Designing a nanobody against an AbiEii toxin

The target was the nucleotidyl transferase AbiEii toxin of a type IV toxin-antitoxin system from Scalindua. Its site comprised a helical surface with neighbouring strands and loops.

Target sequence: MKRVNFVDPIKFIELLNKEHVKYLLIGRQALVQYGAPLQSFDYDFYIAPELENLKKIIKIAHKFKMEIVPPDPQKALKLTLHADNLKVDVCRARKYPIKGGTLFFEEMYENRTVFRKGKFKVDVPSLIDLKKTKLTRNTAKDREDLKYIDELISRLN

Starting nanobody: QVQLQESGGGLVQAGGSLRLSCAASGTLYNINSMGWYRQAPGKERELVASISTGGETIYADSVKGRFTISRDNAKNTVYLQMNSLKPEDTAVYYCAVKDNLTSTGALFKKYWGQGTQVTVSS

Predicted structure:
């Protein structure tokens, strides 16, 4: 009988922090951290592209007994980690193309917002950098996400 | 209204050292971090090093162990000690100051110096 593999996303992020993974929580969960009124069960991470950083992600995925797709991710720019309740997407890139230029992971990381509650923390791109990432593709989802970002900016001003 | 005054660049032989400094003045709300970026001809700019008000540092992998960033919070000045310089360190070095407009840094304004040339000859 196969047991359900429930992974607590808070404990997943705690282990990222403990292992010193250079990451940014992106996507709709980033907007939820800022207070956007939406639900998302997916966690999207942008990580520093170095192989050592990827090896830490793989080790953490094994500790939680998550399935890794593709199975040999060392050359992949994107990978997905699966548990029964949780899907974690990981993007590895040094460069993020934006309108009028390029946004580097190191710049986004330097500009990051750290949300803290007790000993827990999560690293998230600034709203300024999140907005830049949404202006490129002009998909319906990106336009909806831009609406949330603009509302969040107006509330913080 | 914000002014960044950079100094310390120049020409140096490989293996040598330089010390860059950058003093920030003017209307600043809440300086979060100060640091250095560089851009070589035909390449995109890259972060070299930054330091937060609390002393937390970030270094590019290419400079770790050779460069040391420090700051004087009372003077709003950041320093970059560059040792064991290599020809590939040749670039224009830009001071950058991140001034947070919100307590979390969700909104910020970034100020840039005019740049100082560092040239490392072999």
């Amino acid at each position: 009988m196969k047991r359900v593999n429930f992974v607590d996303p808070i404990k997943f992020i705690e282990l990222l922090n403990k292992e010193h993974v250079k990451y940014l929580l992106i996507g709709r969960q980033a907007l939820v951290q800022y207070g956007a009124p939406l639900q998302s069960f997916d966690y999207d991470f942008y990580i520093a592209p170095e192989l050592e950083n990827l090896k830490k992600i793989i080790k953490i995925a094994h500790k939680f007994k998550m399935e890794i797709v593709p199975p040999d991710p060392q050359k992949a720019l994107k990978l997905t980690l699966h548990a029964d309740n949780l899907k974690v997407d990981v993007c590895r890139a040094r460069k993020y193309p934006i309108k009028g230029g390029t946004l580097f992971f190191e710049e986004m990381y330097e500009n990051r917002t750290v949300f803290r509650k007790g000993k827990f923390k999560v690293d998230v791109p600034s709203l300024i950098d999140l907005k830049k990432t949404k202006l490129t593709r002009n998909t319906a989802k990106d336009r909806e996400d831009l609406k949330y970002i603009d509302e969040l900016i107006s509330r913080l001003n | 209204q914000v002014q960044l005054q950079e100094s310390g660049g120049g020409l140096v032989q490989a293996g040598g050292s330089l010390r860059l400094s950058c003093a920030a003045s003017g209307t600043l709300y809440n300086i979060n971090s100060m640091g250095w970026y560089r851009q070589a001809p035909g390449k995109e700019r890259e972060l070299v090093a930054s330091i937060s008000t609390g002393g937390e540092t970030i270094y590019a992998d290419s400079v770790k162990g050779r460069f040391t960033i420090s700051r004087d919070n009372a003077k709003n000045t950041v320093y970059l000690q560059m040792n064991s310089l290599k020809p590939e360190d040749t670039a224009v070095y830009y001071c950058a100051v991140k001034d947070n407009l919100t307590s979390t840094g969700a909104l910020f304004k970034k100020y840039w110096g005019q740049g100082t040339q560092v040239t490392v000859s072999s």

Residues are numbered sequentially along each chain, not by an antibody scheme. Every structure and verdict on binding came from prediction, not measurement. Each variant was made by editing the best nanobody so far, called the template. The starting design had no reliable pose on the target.

1. Thr104 to Tyr, in CDR3, lowered predicted affinity. Neither the template nor the variant could be placed reliably, so no contact explained the cost of the larger ring.

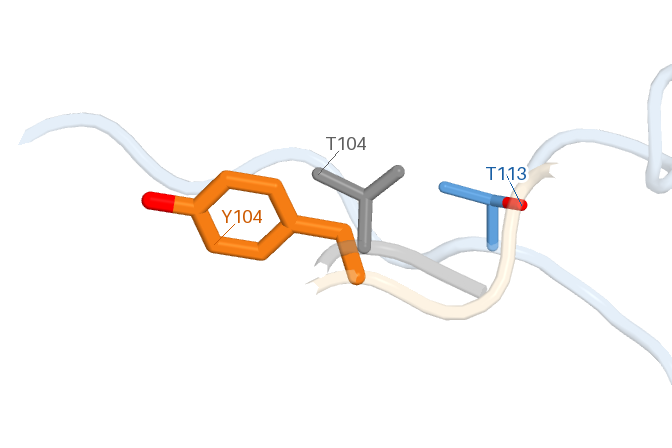
Thr104 to Tyr is shown with target Thr113, with the old side chain gray, the new one orange and the target residue blue. In every panel, a dashed line is a polar contact in that particular model; the discussion ignores those that don't recur across predictions.

2. Lys98 to Gln and Lys110 to Tyr together scored below the template. The edits removed two positive charges from CDR3, but the pose remained uncertain and offered no explanation.

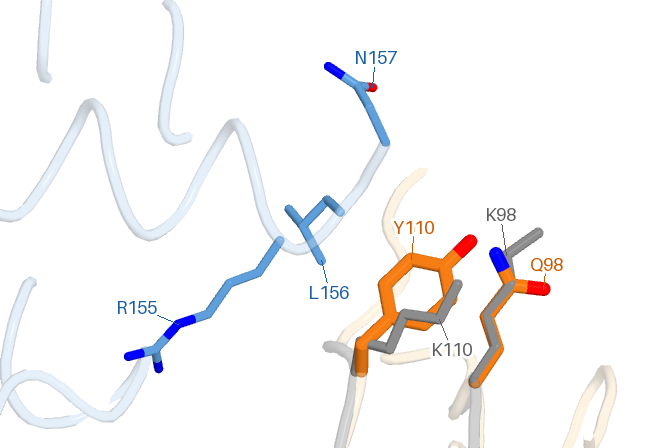
Lys98 to Gln and Lys110 to Tyr are overlaid in the variant's pose with target Arg155, Leu156 and Asn157.

3. With Glu56 to Phe in CDR2, plus Lys98 to Arg and Leu107 to Phe in CDR3, the modelled interaction got weaker. Again there were no dependable contacts to interpret, and the starting design remained the template.

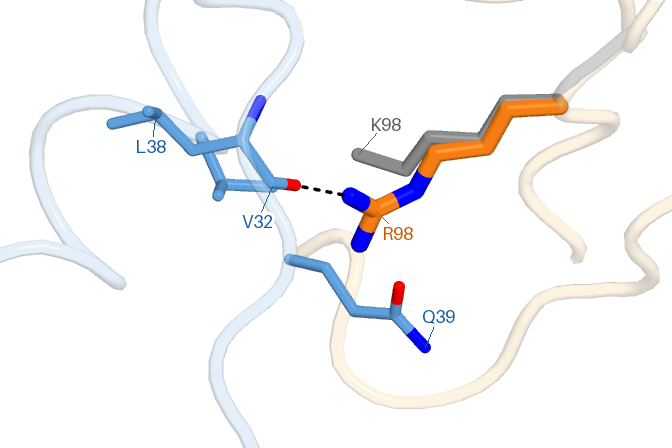
Lys98 to Arg is overlaid in the variant's pose with target Val32, Leu38 and Gln39.

4. Asn32 to Asp in CDR1 and Ser50 to Ala in CDR2 raised predicted affinity, and this variant became the template. A credible pose emerged, with Ala50 resting against target Glu110 and Asp32 making no consistent contact. Alanine's methyl group may have suited the carbon portion of the glutamate, although the two edits were not tested separately.

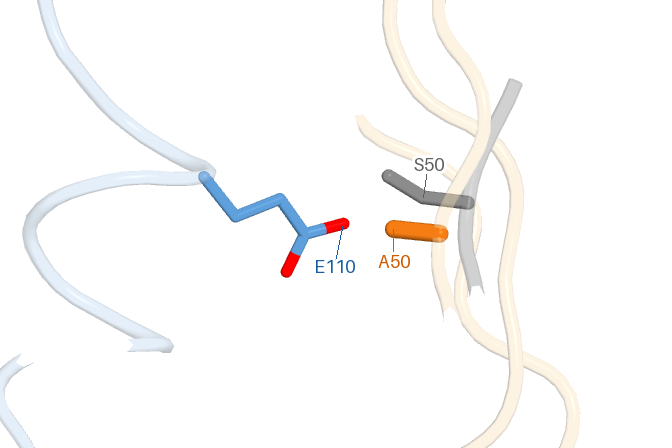
Ser50 to Ala is shown with target Glu110.

5. The variant combining Ser33 to Tyr, Thr104 to Tyr and Leu107 to Val scored far below the template. Ser33, in CDR1, had lain against target Glu110 and hydrogen-bonded to it. Thr104 had grazed target Thr113 and Val114, while Leu107 had nestled against target Ile128, Ile153 and Leu156. The variant had no reliable pose, perhaps because tyrosine could not fit where serine had, though any of the edits could have contributed.

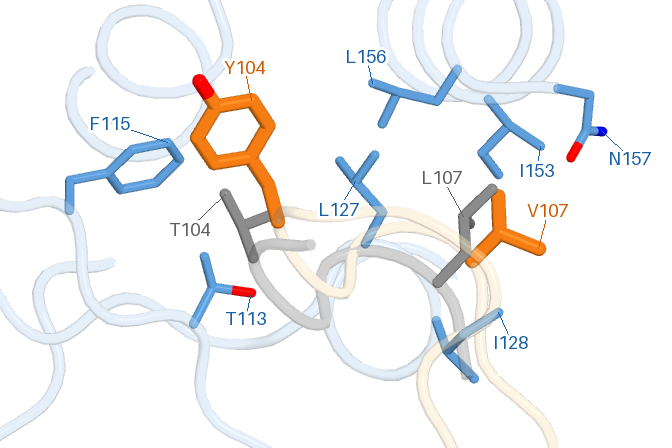
Leu107 to Val and Thr104 to Tyr are overlaid in the template's pose with target Thr113, Phe115, Ile128, Ile153 and Leu156.

6. Phe108 to Leu, in CDR3, made the modelled interaction much weaker. The ring had rested on target Asn111, Ser126 and Ile128, and without it the pose became uncertain. Since leucine is also hydrophobic, this single edit suggested that the ring's size or flat shape mattered.

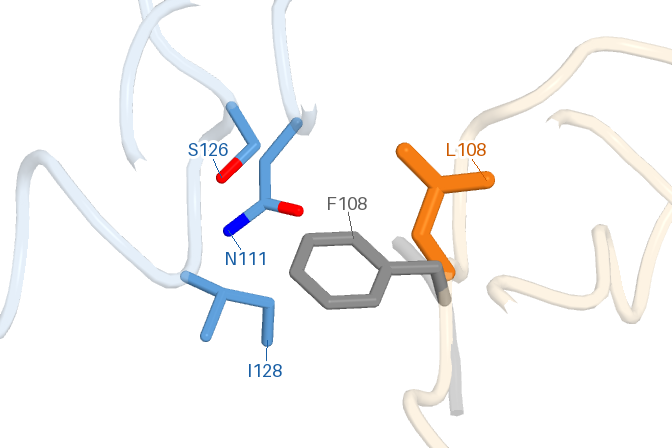
Phe108 to Leu is overlaid in the template's pose with target Asn111, Ser126 and Ile128.

7. Leu107 to Lys scored above the template and was carried forward. Leucine's packing against target Ile128, Ile153 and Leu156 gave way to a light touch on Leu156. Elsewhere, binder Glu56 gained a hydrogen bond and packing with target Tyr109, and binder Ile58 exchanged contact with target Glu110 for Lys22. Binder Glu44 lost its hydrogen bond to target Thr102, and binder Asp61 lost contact with target Glu50. The benefit may have come from this resettling, as lysine tolerates exposure to water better than leucine.

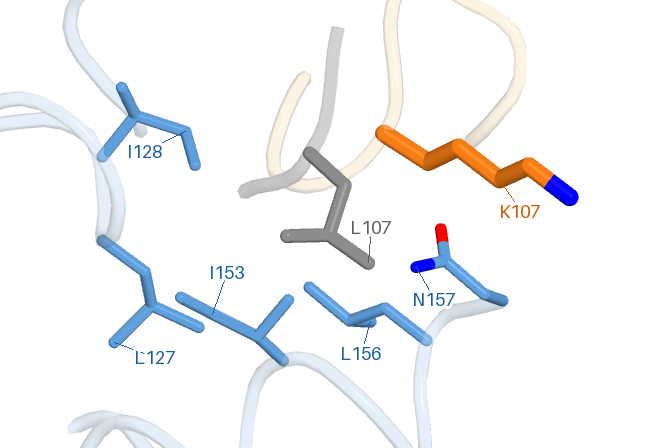
Leu107 to Lys is shown with target Ile128, Ile153 and Leu156.

8. After Ser33 to Asp and Thr104 to Ser, predicted affinity was much lower. The variant lacked a dependable pose. Aspartate replaced a hydrogen-bond donor to target Glu110 with a like charge, a plausible source of repulsion. Thr104 had formed a backbone-to-backbone hydrogen bond with target Val114 and packed against Val114 and Phe115. Serine could in principle keep that bond but lacks threonine's methyl group for packing.

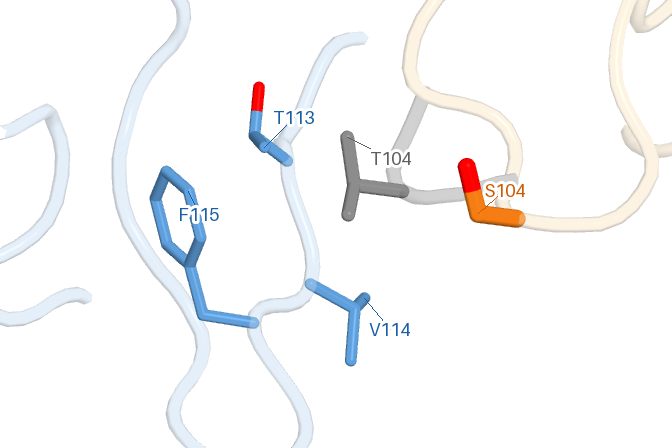
Thr104 to Ser is overlaid in the template's pose with target Thr113, Val114 and Phe115.

9. Pairing Glu56 to Phe with Phe108 to Gly greatly weakened the modelled interaction. Glu56 had formed salt bridges with target Lys22 and Arg112 and a hydrogen bond to target Tyr109, none of which a phenyl ring can supply. Glycine also removed the side chain lying against target Asn111. Either loss might explain why no clear pose remained.

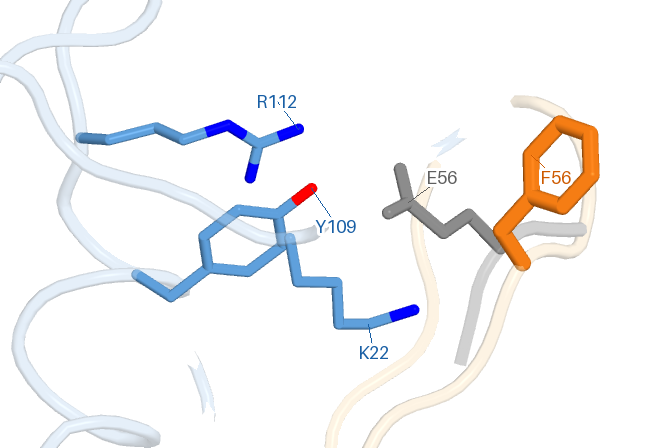
Glu56 to Phe is overlaid in the template's pose with target Lys22, Tyr109 and Arg112.

10. Phe108 to Arg with Lys110 to Gln scored far below the template. Binder Lys110 had made a salt bridge with target Glu110 and a hydrogen bond to target Asn111, the residue against which binder Phe108 lay. The variant could not be placed confidently, possibly because it gave up both a charge pair and aromatic packing in one small area.

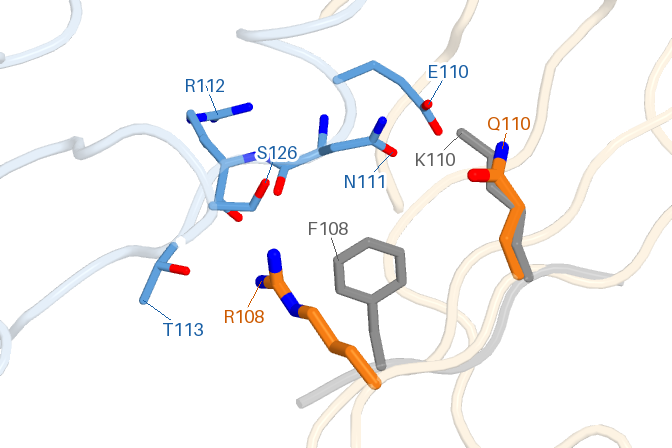
Phe108 to Arg and Lys110 to Gln are overlaid in the template's pose with target Glu110, Asn111 and Arg112.

11. With Thr57 to His and Tyr59 to Ser in CDR2, and Ala106 to Gly in CDR3, predicted affinity was lower. Position 57 went from brushing target Lys22 to hydrogen-bonding with it through the binder backbone, while position 59 still only grazed target Glu106. Gly106 traded packing on target Leu156 for faint contacts with Thr113, Val114 and Phe115. Binder Lys64 gained a salt bridge with target Glu106, and binder Lys98 bonded to the backbone of target Glu110 but approached the like-charged Arg112. These gains may have been outweighed as binder Tyr37 lost its hydrogen bond to target Glu110, and binder Glu56 lost its bridge to target Arg112 and its packing on Tyr109.

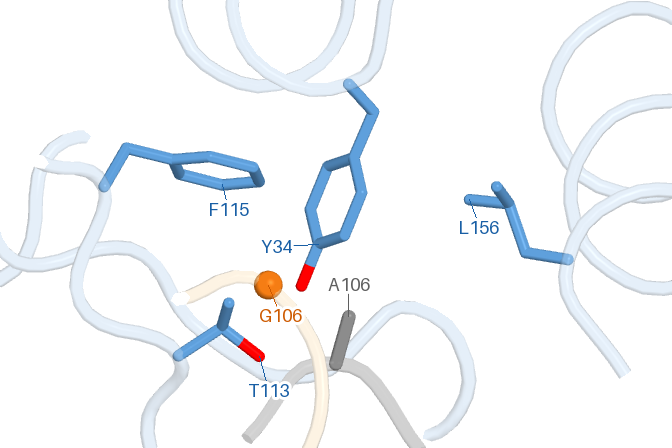
Ala106 to Gly is shown with target Tyr34, Thr113, Phe115 and Leu156.

12. Ser33 to Arg, Tyr59 to Arg and Gly105 to Glu left the modelled interaction far weaker. Tyr59 had only skimmed target Glu106, as Gly105 had target Arg112 and Thr113. Arginine at 33 might have replaced serine's hydrogen bond to target Glu110 with a salt bridge, yet no reliable pose formed. It may have been too long, or the other edits may have disturbed their loops.

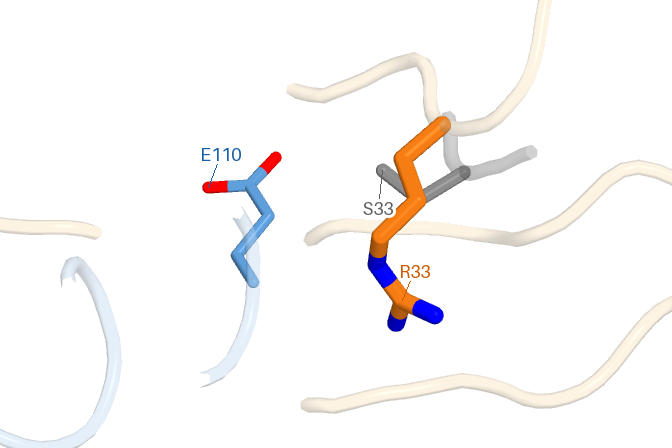
Ser33 to Arg is shown with target Glu110.

13. Combining Ser33 to Gly, Ala50 to Thr and Lys110 to Ala sharply lowered predicted affinity. All three template residues had contacted target Glu110. Removing a hydroxyl and a positive charge while adding a branched side chain probably dismantled that arrangement, leaving the pose unresolved.

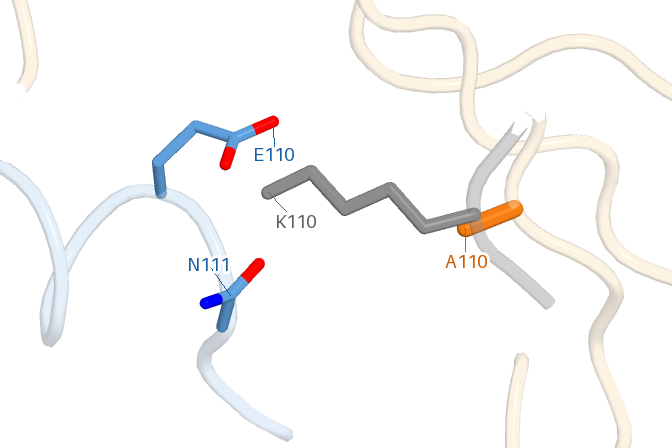
Lys110 to Ala is overlaid in the template's pose with target Glu110 and Asn111.

14. A variant carrying Ser33 to Pro and Tyr59 to Gly scored far below the template. It had no trustworthy pose. Proline cannot donate serine's hydrogen bond to target Glu110, and although Tyr59 had scarcely met target Glu106, glycine there may have loosened the nanobody's backbone.

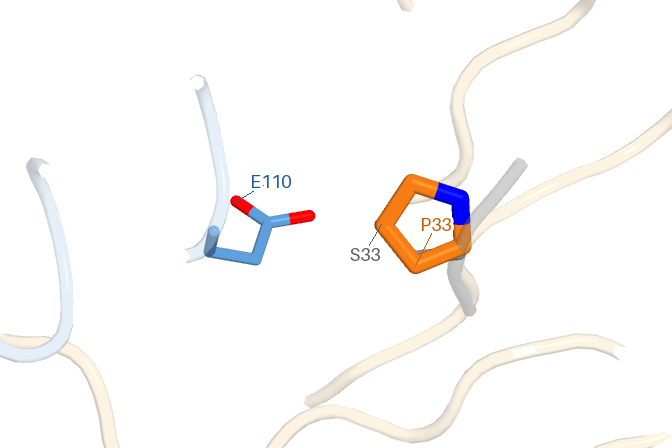
Ser33 to Pro is overlaid in the template's pose with target Glu110.

15. Glu56 to Met and Ile58 to Lys gave much lower predicted affinity. Methionine removed the charge that had paired with target Lys22 and Arg112. Ile58 had fitted against target Lys22, Phe105, Glu106 and Tyr109, a partly aromatic patch where a lysine might be costly to bury. No dependable pose survived to distinguish these effects.

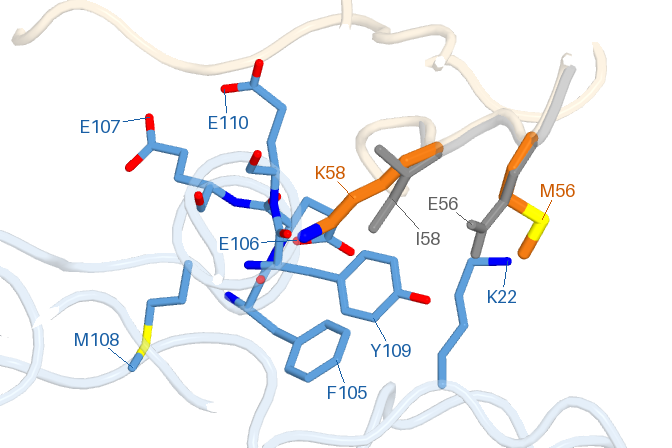
Glu56 to Met and Ile58 to Lys are overlaid in the template's pose with target Lys22, Phe105, Glu106 and Tyr109.

16. Following Ala106 to Phe and Lys107 to Arg, the modelled interaction got much weaker. Ala106 had sat against target Leu156, which Lys107 touched only lightly. The pose became uncertain, possibly because the bulkier pair crowded this edge of the site.

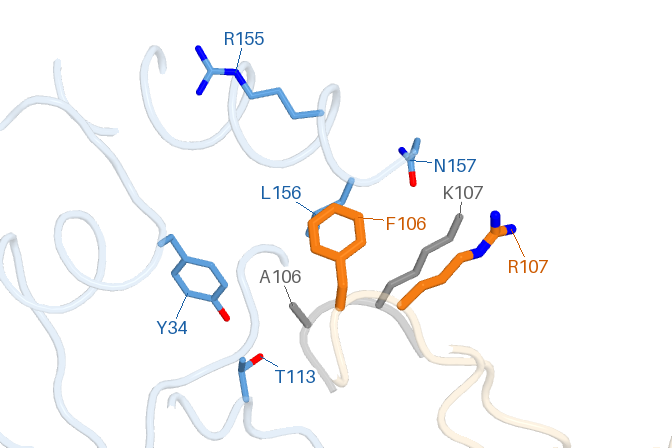
Ala106 to Phe and Lys107 to Arg are overlaid in the template's pose with target Tyr34, Arg155 and Leu156.

17. Asp32 to Asn, with Thr53 to Asn and Gly54 to Asp in CDR2, scored above the template and replaced it. None of these positions contacted the target consistently before or after, so direct contacts did not explain the gain. Framework Glu44 regained its hydrogen bond to target Thr102, suggesting an indirect adjustment of the pose.

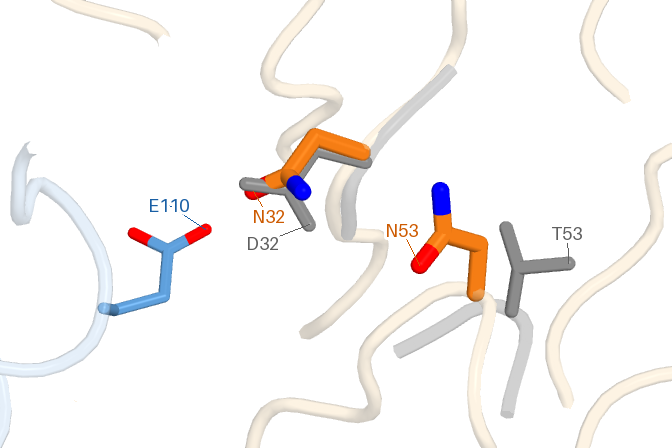
Asp32 to Asn and Thr53 to Asn are shown with target Glu110.

Variant 17 was the best overall, with far higher predicted affinity than the start and an interface modelled with moderate confidence. It retained Ser50 to Ala, Thr53 to Asn, Gly54 to Asp and Leu107 to Lys, while position 32 had returned to asparagine.

Final nanobody: QVQLQESGGGLVQAGGSLRLSCAASGTLYNINSMGWYRQAPGKERELVAAISNDGETIYADSVKGRFTISRDNAKNTVYLQMNSLKPEDTAVYYCAVKDNLTSTGAKFKKYWGQGTQVTVSS

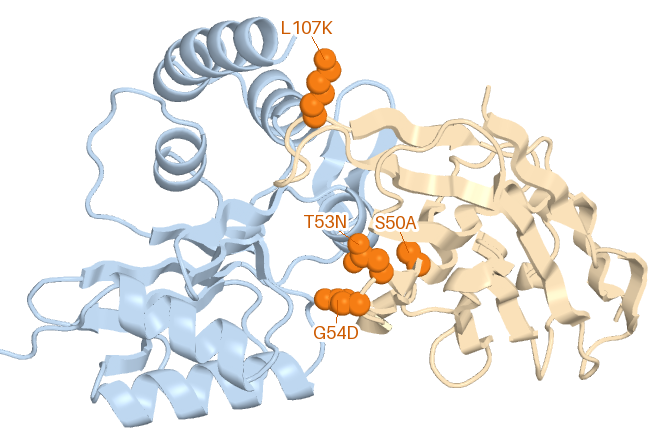
The final complex is shown with the target pale blue, the binder pale orange and side chains differing from the start as orange spheres.

The predictions favored a binder that surrounded target Glu110 with a small hydrogen-bond donor at 33, alanine at 50, a tyrosine hydroxyl at 37 and a positive charge at 110. They also favored an acid at 56 for target Lys22, Tyr109 and Arg112, a hydrophobic side chain at 58, and an aromatic ring at 108 against target Asn111. Binder Thr104 paired its backbone with target Val114, and the small Ala106 met target Leu156. Framework Glu44, Asp61 and Lys64 extended the interface to target Thr102, Arg94 and Glu50, respectively, though these were never edited.

Single edits supported phenylalanine over leucine at 108 and lysine over leucine at 107, where less packing accompanied higher predicted affinity. Less directly, the combined edits argued against replacing Ser33, removing the charges at 56 and 110, placing a charge at 58, or adding bulk at 104 and 106.